The target is a cyclophilin-like domain-containing protein from Prevotella.

Target sequence: MKKYIKISGKEKEWIGTALNVSPSMVDFALHFDAKRGNSDLAKRIRKLALHRGGVLMNELPAFETIHNTAAGEMVQPFENGTKLVLVWATGSLKIFNKKGELCRDIHINTIEELTNAQCFAASL

Starting minibinder sequence: MKEVLEEVKELLRQKKELQAFGKLIEAAQKIDPNLKIERTKSGGFRFGKYSELFYEAREEVEEELNQ

This is the structural model for those sequences.
Amino acid sequence: MKKYIKISGKEKEWIGTALNVSPSMVDFALHFDAKRGNSDLAKRIRKLALHRGGVLMNELPAFETIHNTAAGEMVQPFENGTKLVLVWATGSLKIFNKKGELCRDIHINTIEELTNAQCFAASL
Amino acid sequence: MKEVLEEVKELLRQKKELQAFGKLIEAAQKIDPNLKIERTKSGGFRFGKYSELFYEAREEVEEELNQ
């Protein structure tokens, strides 16, 4: 799977307007284009997209250990020092970076959304 | 396990996929306390012999809802 940031078309339009950049420039940034996706502007576009709920689609971590707790939580540490905590019953999902700072605090409903979150956590 | 699978299917019918998944994992861990839950490169999950039961249940419910 080639690396890209998955985000809705509505959010792509919002980002283009907010940063005053063309739709093509947003697409180049989101797909890590080799020629036009490496600028400081492209990095800003990607950072904003991730903040707005975008998901970094990347090669999935294989065979990682997932820890359940007695409180009905999935706690997954990643090799990069990131930690993901999901409450199964509510869909509450939090991702902490290696410094312990909260990077994501979202609600999910599907296995696909969980996969996306795990990809994000693994890429930090 | 048959009773748990019916509960899993009912949660899937209500579109509560994560709750259904969590319910099956909880039941499986009661049977196999050392169960490991792993990711596959295709984006799925593997947790011993139980992961196939979840995906079969989801497929059955999807067929019900699409007919």

All structures and binding changes described here are computer predictions, not laboratory measurements.

## Variant 1: Glu17 to Tyr

Changing Glu17 to Tyr in the binder's second helix is computed to be unfavorable. The glutamate lies against target Thr110 and Ile111 and hydrogen-bonds to the Ile111 backbone, whereas the tyrosine variant cannot be placed reliably on the target. A bulky ring may be a poor substitute for a carboxylate so close to the target's main chain. The starting design remains the running best.

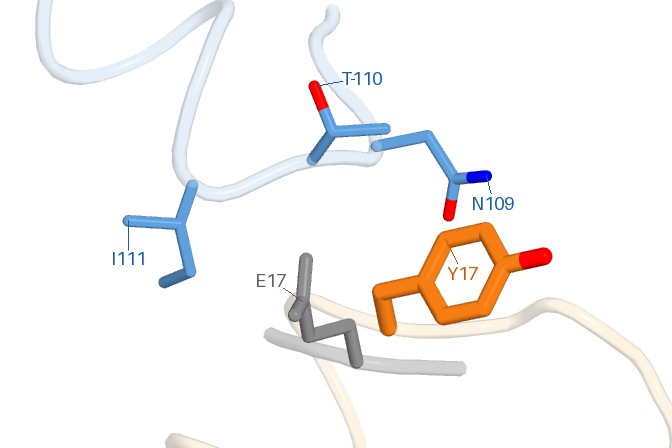
Glu17 to Tyr, with the old side chain in gray, the new one in orange and target Asn109, Thr110 and Ile111 in blue. The close-ups each come from a single predicted structure, whose polar contacts are dashed; a bond that most other predictions lack is treated as absent in the text.

## Variant 2: Gly22 to Ala

Gly22 to Ala, in the same helix, is computed to be neutral. Glycine only grazes target Trp88, while alanine rests against it. However, the binder shifts and its Glu38 loses contact with target Phe63, which may offset the gain. The substitution is not kept.

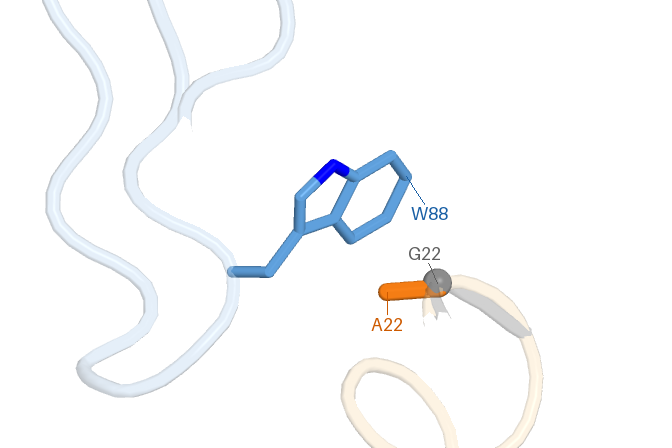
Gly22 to Ala beside target Trp88, with the old binder overlaid on the new pose.

## Variant 3: Phe21 to Ile

The substitution of Phe21 to Ile, also in helix 2, is computed to be strongly favorable. Either side chain contacts target Trp88 and Ile111, so the differences lie nearby: binder Glu17 gains a main-chain hydrogen bond with target Asn109, and binder Leu18 now reaches target Ile111 and Leu114. The smaller isoleucine probably lets the helix settle more closely while preserving hydrophobic contact. This variant becomes the running best.

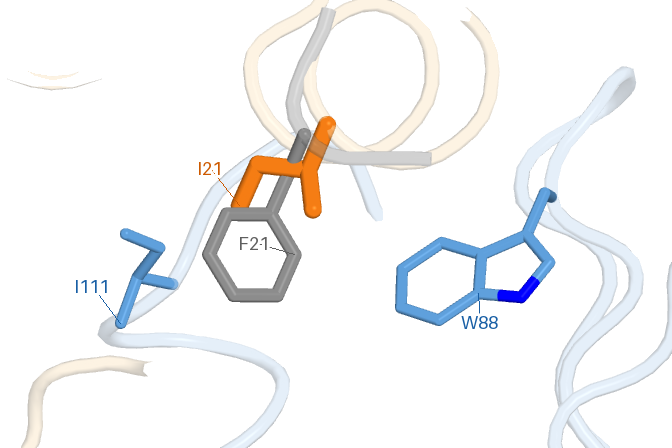
Phe21 to Ile, with target Trp88 and Ile111.

## Variant 4: Arg46 to Leu

In the binder's second strand, Arg46 to Leu is computed to be unfavorable. Neither residue makes lasting contact with the target, so the contacts do not explain the result. Arg46 stays.

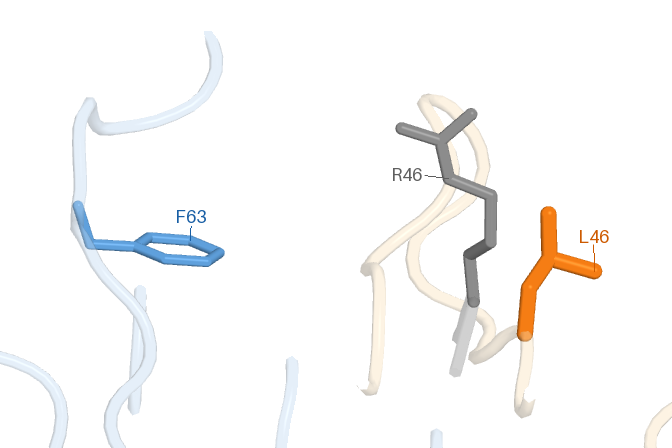
Arg46 to Leu, with target Phe63.

## Variant 5: Ile25 to Glu, Ile37 to Trp, Arg46 to Met

Together, Ile25 to Glu, Ile37 to Trp and Arg46 to Met are computed to be unfavorable. In helix 2, Glu25 trades nonpolar contact with target Trp88 for hydrogen bonds to Trp88 and His67. In strand 1, Trp37 leans on target His67, where isoleucine only brushed target Glu64 and Thr65. Position 46 still has no steady partner.

The binder moves, and its Arg39 loses hydrogen bonds to target Thr115 and Gln118. That loss may outweigh the new contacts, though no single substitution can be blamed. None is carried forward.

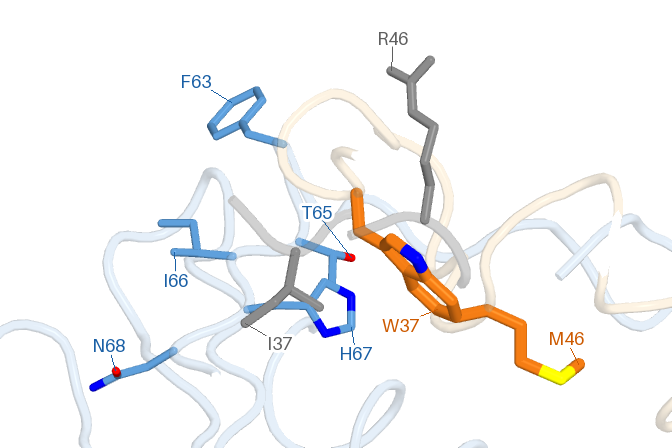
Ile37 to Trp and Arg46 to Met, with target Phe63 and Thr65 through Asn68.

## Variant 6: Leu18 to Ile

A neutral outcome is computed for Leu18 to Ile in helix 2. Leucine sits against target Ile108 through Ile111 and Leu114, with a main-chain hydrogen bond to Asn109. Isoleucine retains these and adds target Leu86 and Trp88. The patch seems to accept either isomer, and extra contacts need not improve predicted binding. The running best keeps Leu18.

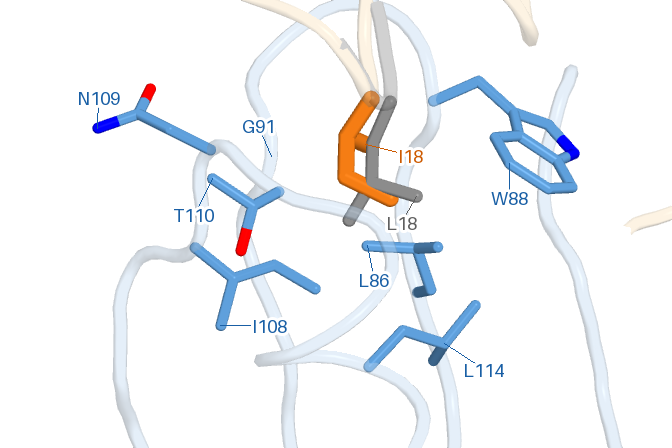
Leu18 to Ile among target Leu86, Trp88, Ile108, Asn109 and Leu114.

## Variant 7: Gly22 to Tyr, Glu38 to Gln, Arg39 to Met

Combining Gly22 to Tyr with the strand 1 substitutions Glu38 to Gln and Arg39 to Met is computed to be unfavorable. Tyr22 reaches target Trp88 and hydrogen-bonds to target His67, but the binder shifts and its Ile21 comes away from Trp88. Gln38 gives up contact with target Phe63. Met39 only skims the target, where arginine lay against Leu60 and hydrogen-bonded to Thr115 and Gln118. Any of these losses could contribute, and the variant is set aside.

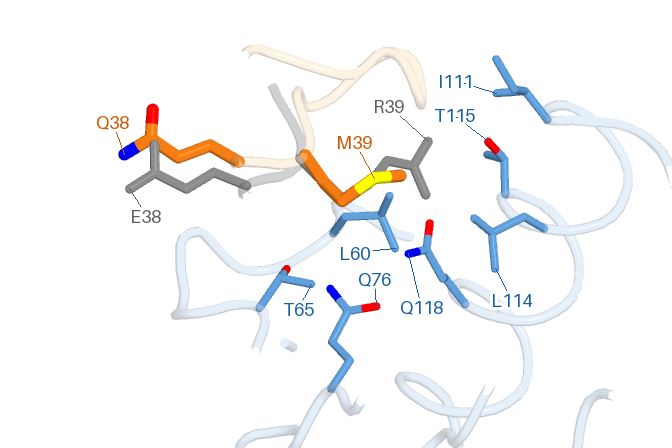
Arg39 to Met and Glu38 to Gln, with target residues including Leu60, Thr115 and Gln118.

## Variant 8: Arg39 to Leu

On its own, Arg39 to Leu is computed to be unfavorable. Leucine contacts target Leu60, Gln76 and Gln118, but its side chain cannot form arginine's hydrogen bonds to target Thr115 and Gln118. With nothing else changed, this suggests that nonpolar contact cannot replace those bonds. Arg39 is retained.

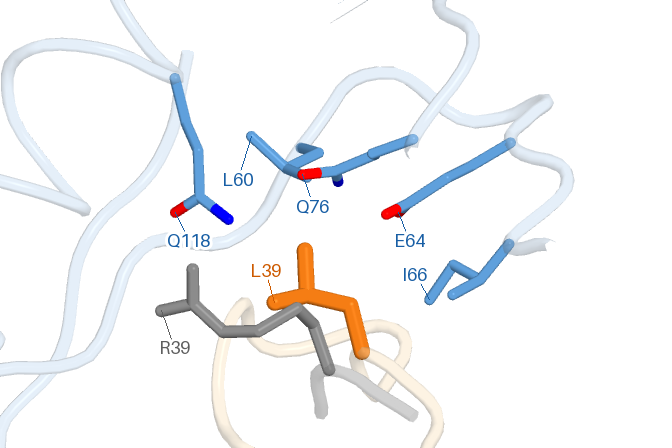
Arg39 to Leu near target Leu60, Gln76 and Gln118, with the old binder overlaid on the new pose.

## Variant 9: Glu17 to Asp, Ile21 to Gln, Phe54 to Leu

The combination of Glu17 to Asp, Ile21 to Gln and, in helix 3, Phe54 to Leu is computed to be strongly unfavorable. Each original residue touches target Ile111, and the variant yields no dependable bound arrangement. A shorter acid, a polar amide and a smaller hydrophobic group may together loosen the fit around Ile111, though their effects cannot be separated. The running best is unchanged.

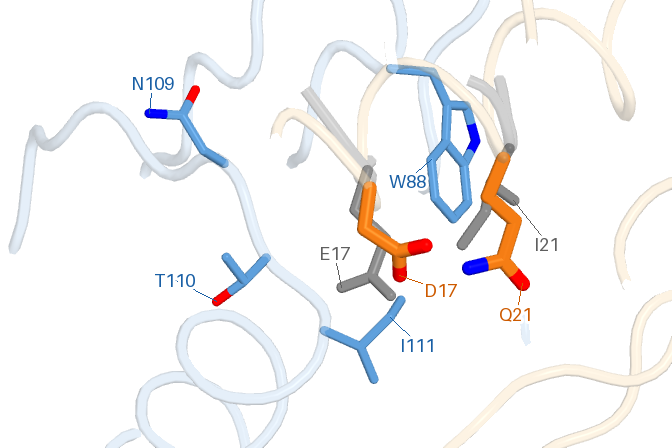
Glu17 to Asp and Ile21 to Gln, with target Trp88, Asn109, Thr110 and Ile111.

## Variant 10: Leu18 to His, Ile37 to Val, Arg39 to Glu

Leu18 to His, Ile37 to Val and Arg39 to Glu are jointly computed to be strongly unfavorable. The binder's placement becomes too uncertain to read new contacts. Histidine brings polarity to the hydrophobic patch that Leu18 fills, and glutamate reverses the charge of the residue that bonds to target Thr115 and Gln118. Both are plausible causes, more so than trimming the lightly engaged Ile37, but none is isolated here. All three are discarded.

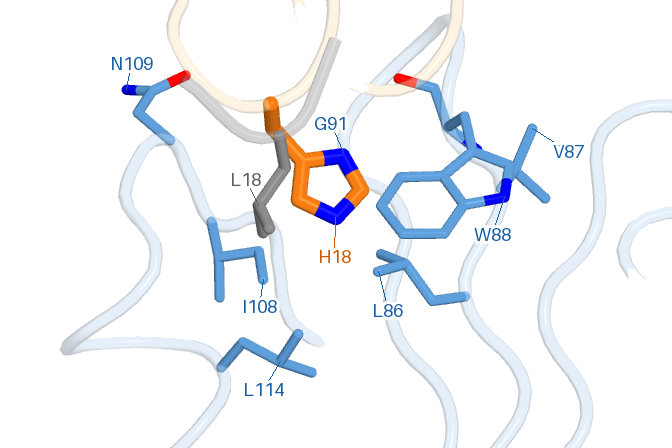
Leu18 to His among target Leu86, Trp88, Ile108, Asn109 and Leu114.

## Variant 11: Lys15 to Asn

In the loop before helix 2, Lys15 to Asn is computed to be neutral. Lysine makes only glancing contact with target Asn109, as asparagine does with Asn109 and Thr110. There is apparently little at stake at this edge of the interface, and Lys15 stays.

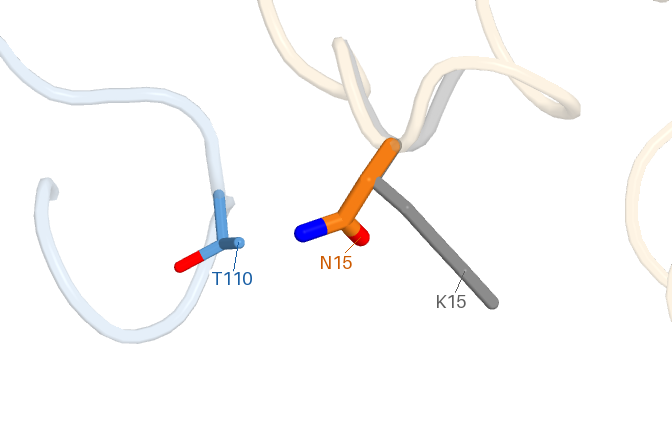
Lys15 to Asn, with target Thr110.

## Variant 12: Ile25 to Leu

Changing Ile25 to Leu is computed to be favorable. Both isomers rest on target Trp88, but with leucine present, binder Ile37 meets that tryptophan too. Moving the side-chain branch may let helix and strand close around the ring more snugly, while preserving the nonpolar character that Glu25 lacks in variant 5. This is the new running best, carrying Ile21 and Leu25.

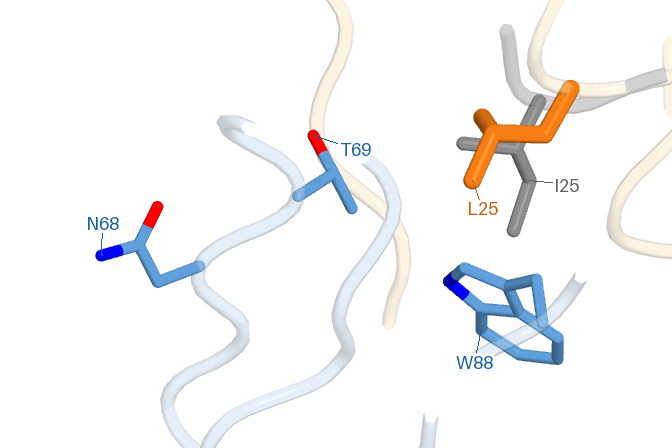
Ile25 to Leu, with target Asn68, Thr69 and Trp88.

## Variant 13: Ala28 to Gly, Glu38 to Asn, Gly44 to Glu

A favorable outcome is computed for Ala28 to Gly, Glu38 to Asn and Gly44 to Glu together. Positions 28 in helix 2 and 44 in strand 2 have no persistent target contact before or after. Asn38 brushes target Glu64 and Thr65, whereas Glu38 by now has no steady partner. Binder Gln19 loses contact with target Thr90, as does binder Phe45 with target Trp88. These contacts do not account for the gain, so the credit stays with the set, and all three substitutions enter the running best.

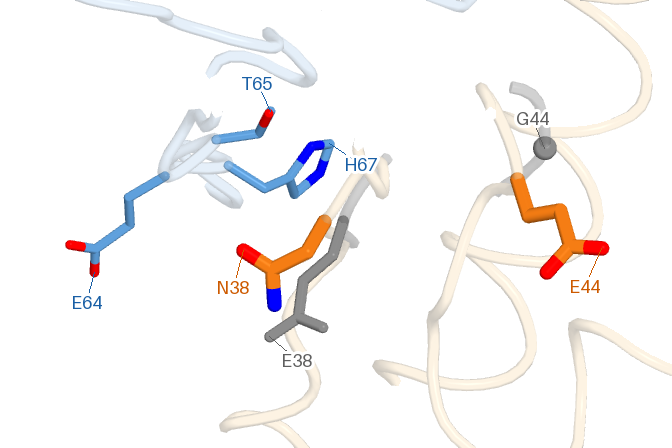
Glu38 to Asn and Gly44 to Glu, with target Glu64, Thr65 and His67.

## Variant 14: Arg39 to Ile, Thr40 to Trp, Lys41 to Tyr

Along strand 1 and the following loop, Arg39 to Ile, Thr40 to Trp and Lys41 to Tyr are computed to be strongly unfavorable as a group. Ile39 touches target Met74 in place of arginine's hydrogen-bonding partners. Trp40 finds no stable contact where threonine grazed target Leu60, and Tyr41 lies on Leu60 where lysine met target Ala62. Binder Ile37 also leaves target Trp88. Losing Arg39 probably contributes, as in variant 8, and the new aromatic bulk may add to the cost. The variant is dropped.

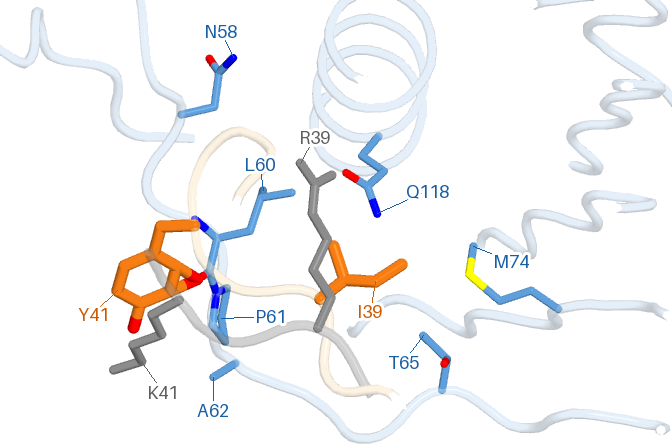
Arg39 to Ile and Lys41 to Tyr, with target residues including Leu60, Ala62, Met74 and Gln118.

## Variant 15: Phe45 to Asn

Phe45 to Asn, in strand 2, is computed to be strongly unfavorable. The phenyl ring covers target Ile111 and Leu114, while the small, polar asparagine makes no lasting contact. The binder repositions: its Ile37 leaves target Trp88, and its Arg39 exchanges hydrogen bonds to target Thr115 and Gln118 for a salt bridge with target Glu64. Phe45 thus appears to anchor the binder so that other contacts line up, and it is kept.

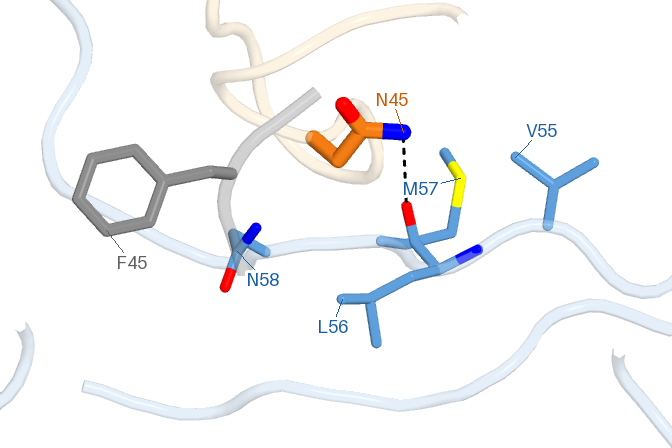
Phe45 to Asn, with target Val55 through Asn58 and the old binder overlaid on the new pose.

## Variant 16: Lys16 to Arg

The loop substitution Lys16 to Arg is computed to be neutral. Both side chains are long and positively charged, and both scarcely reach target Asn109, which may explain why so little changes. Lys16 remains.

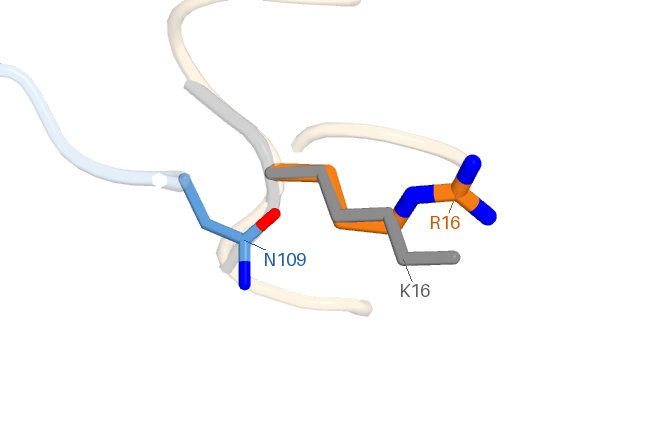
Lys16 to Arg, with target Asn109.

## Variant 17: Leu18 to Ser

Changing Leu18 to Ser is computed to be unfavorable. In the running best, leucine nestles among target Leu86, Trp88, Ile108 through Ile111 and Leu114. Serine keeps the main-chain hydrogen bond with target Asn109 but rests only against Trp88. Binder Gln19 regains contact with target Thr90, apparently too little to repay the lost hydrophobic burial. The substitution is not adopted.

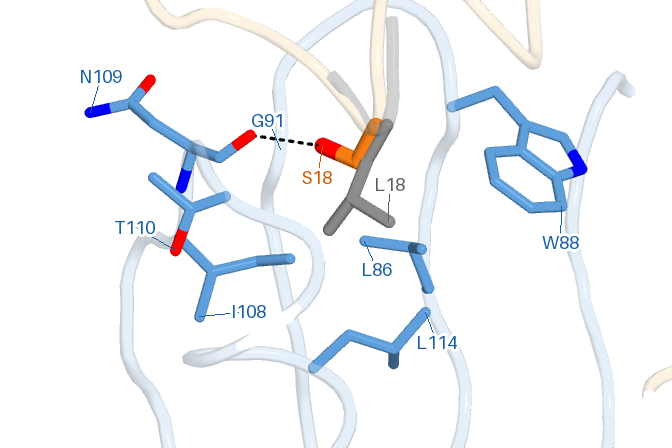
Leu18 to Ser among target Leu86, Trp88, Ile108, Asn109 and Leu114.

## The best design and what the predictions favor

Variant 13 is the best design overall, with predicted binding far better than that of the start. It carries Phe21 to Ile, Ile25 to Leu, Ala28 to Gly, Glu38 to Asn and Gly44 to Glu.

Final sequence: MKEVLEEVKELLRQKKELQAIGKLLEAGQKIDPNLKINRTKSGEFRFGKYSELFYEAREEVEEELNQ

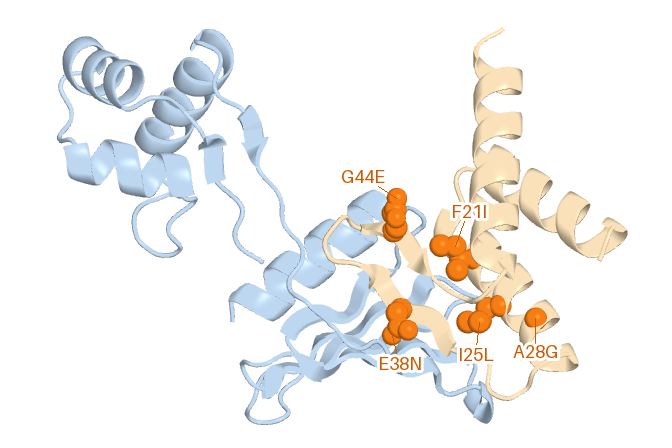
The final complex, with the target in pale blue, the binder in pale orange and side chains that differ from the start as orange spheres.

The predictions favor a closely fitted hydrophobic surface over target Trp88, Ile111 and Leu114. On the binder, that means Leu or Ile at position 18, Ile rather than Phe at 21, Leu rather than Ile at 25, and Phe at 45, supported by Ile37 and Phe54.

Around this core, they favor binder Glu17 bonded to the target backbone at Asn109 and Ile111, and binder Arg39 bonded to target Thr115 and Gln118. Binder Gln29 also hydrogen-bonds to target His67 and Thr69, though its importance is untested. Gly28, Asn38 and Glu44 are supported only as a set, while loop positions 15 and 16 tolerate the substitutions tried.

The predictions argue against small polar residues at binder positions 18 and 45, tyrosine at 17, leucine at 46, and trading the hydrogen bonds of Arg39 for nonpolar contact.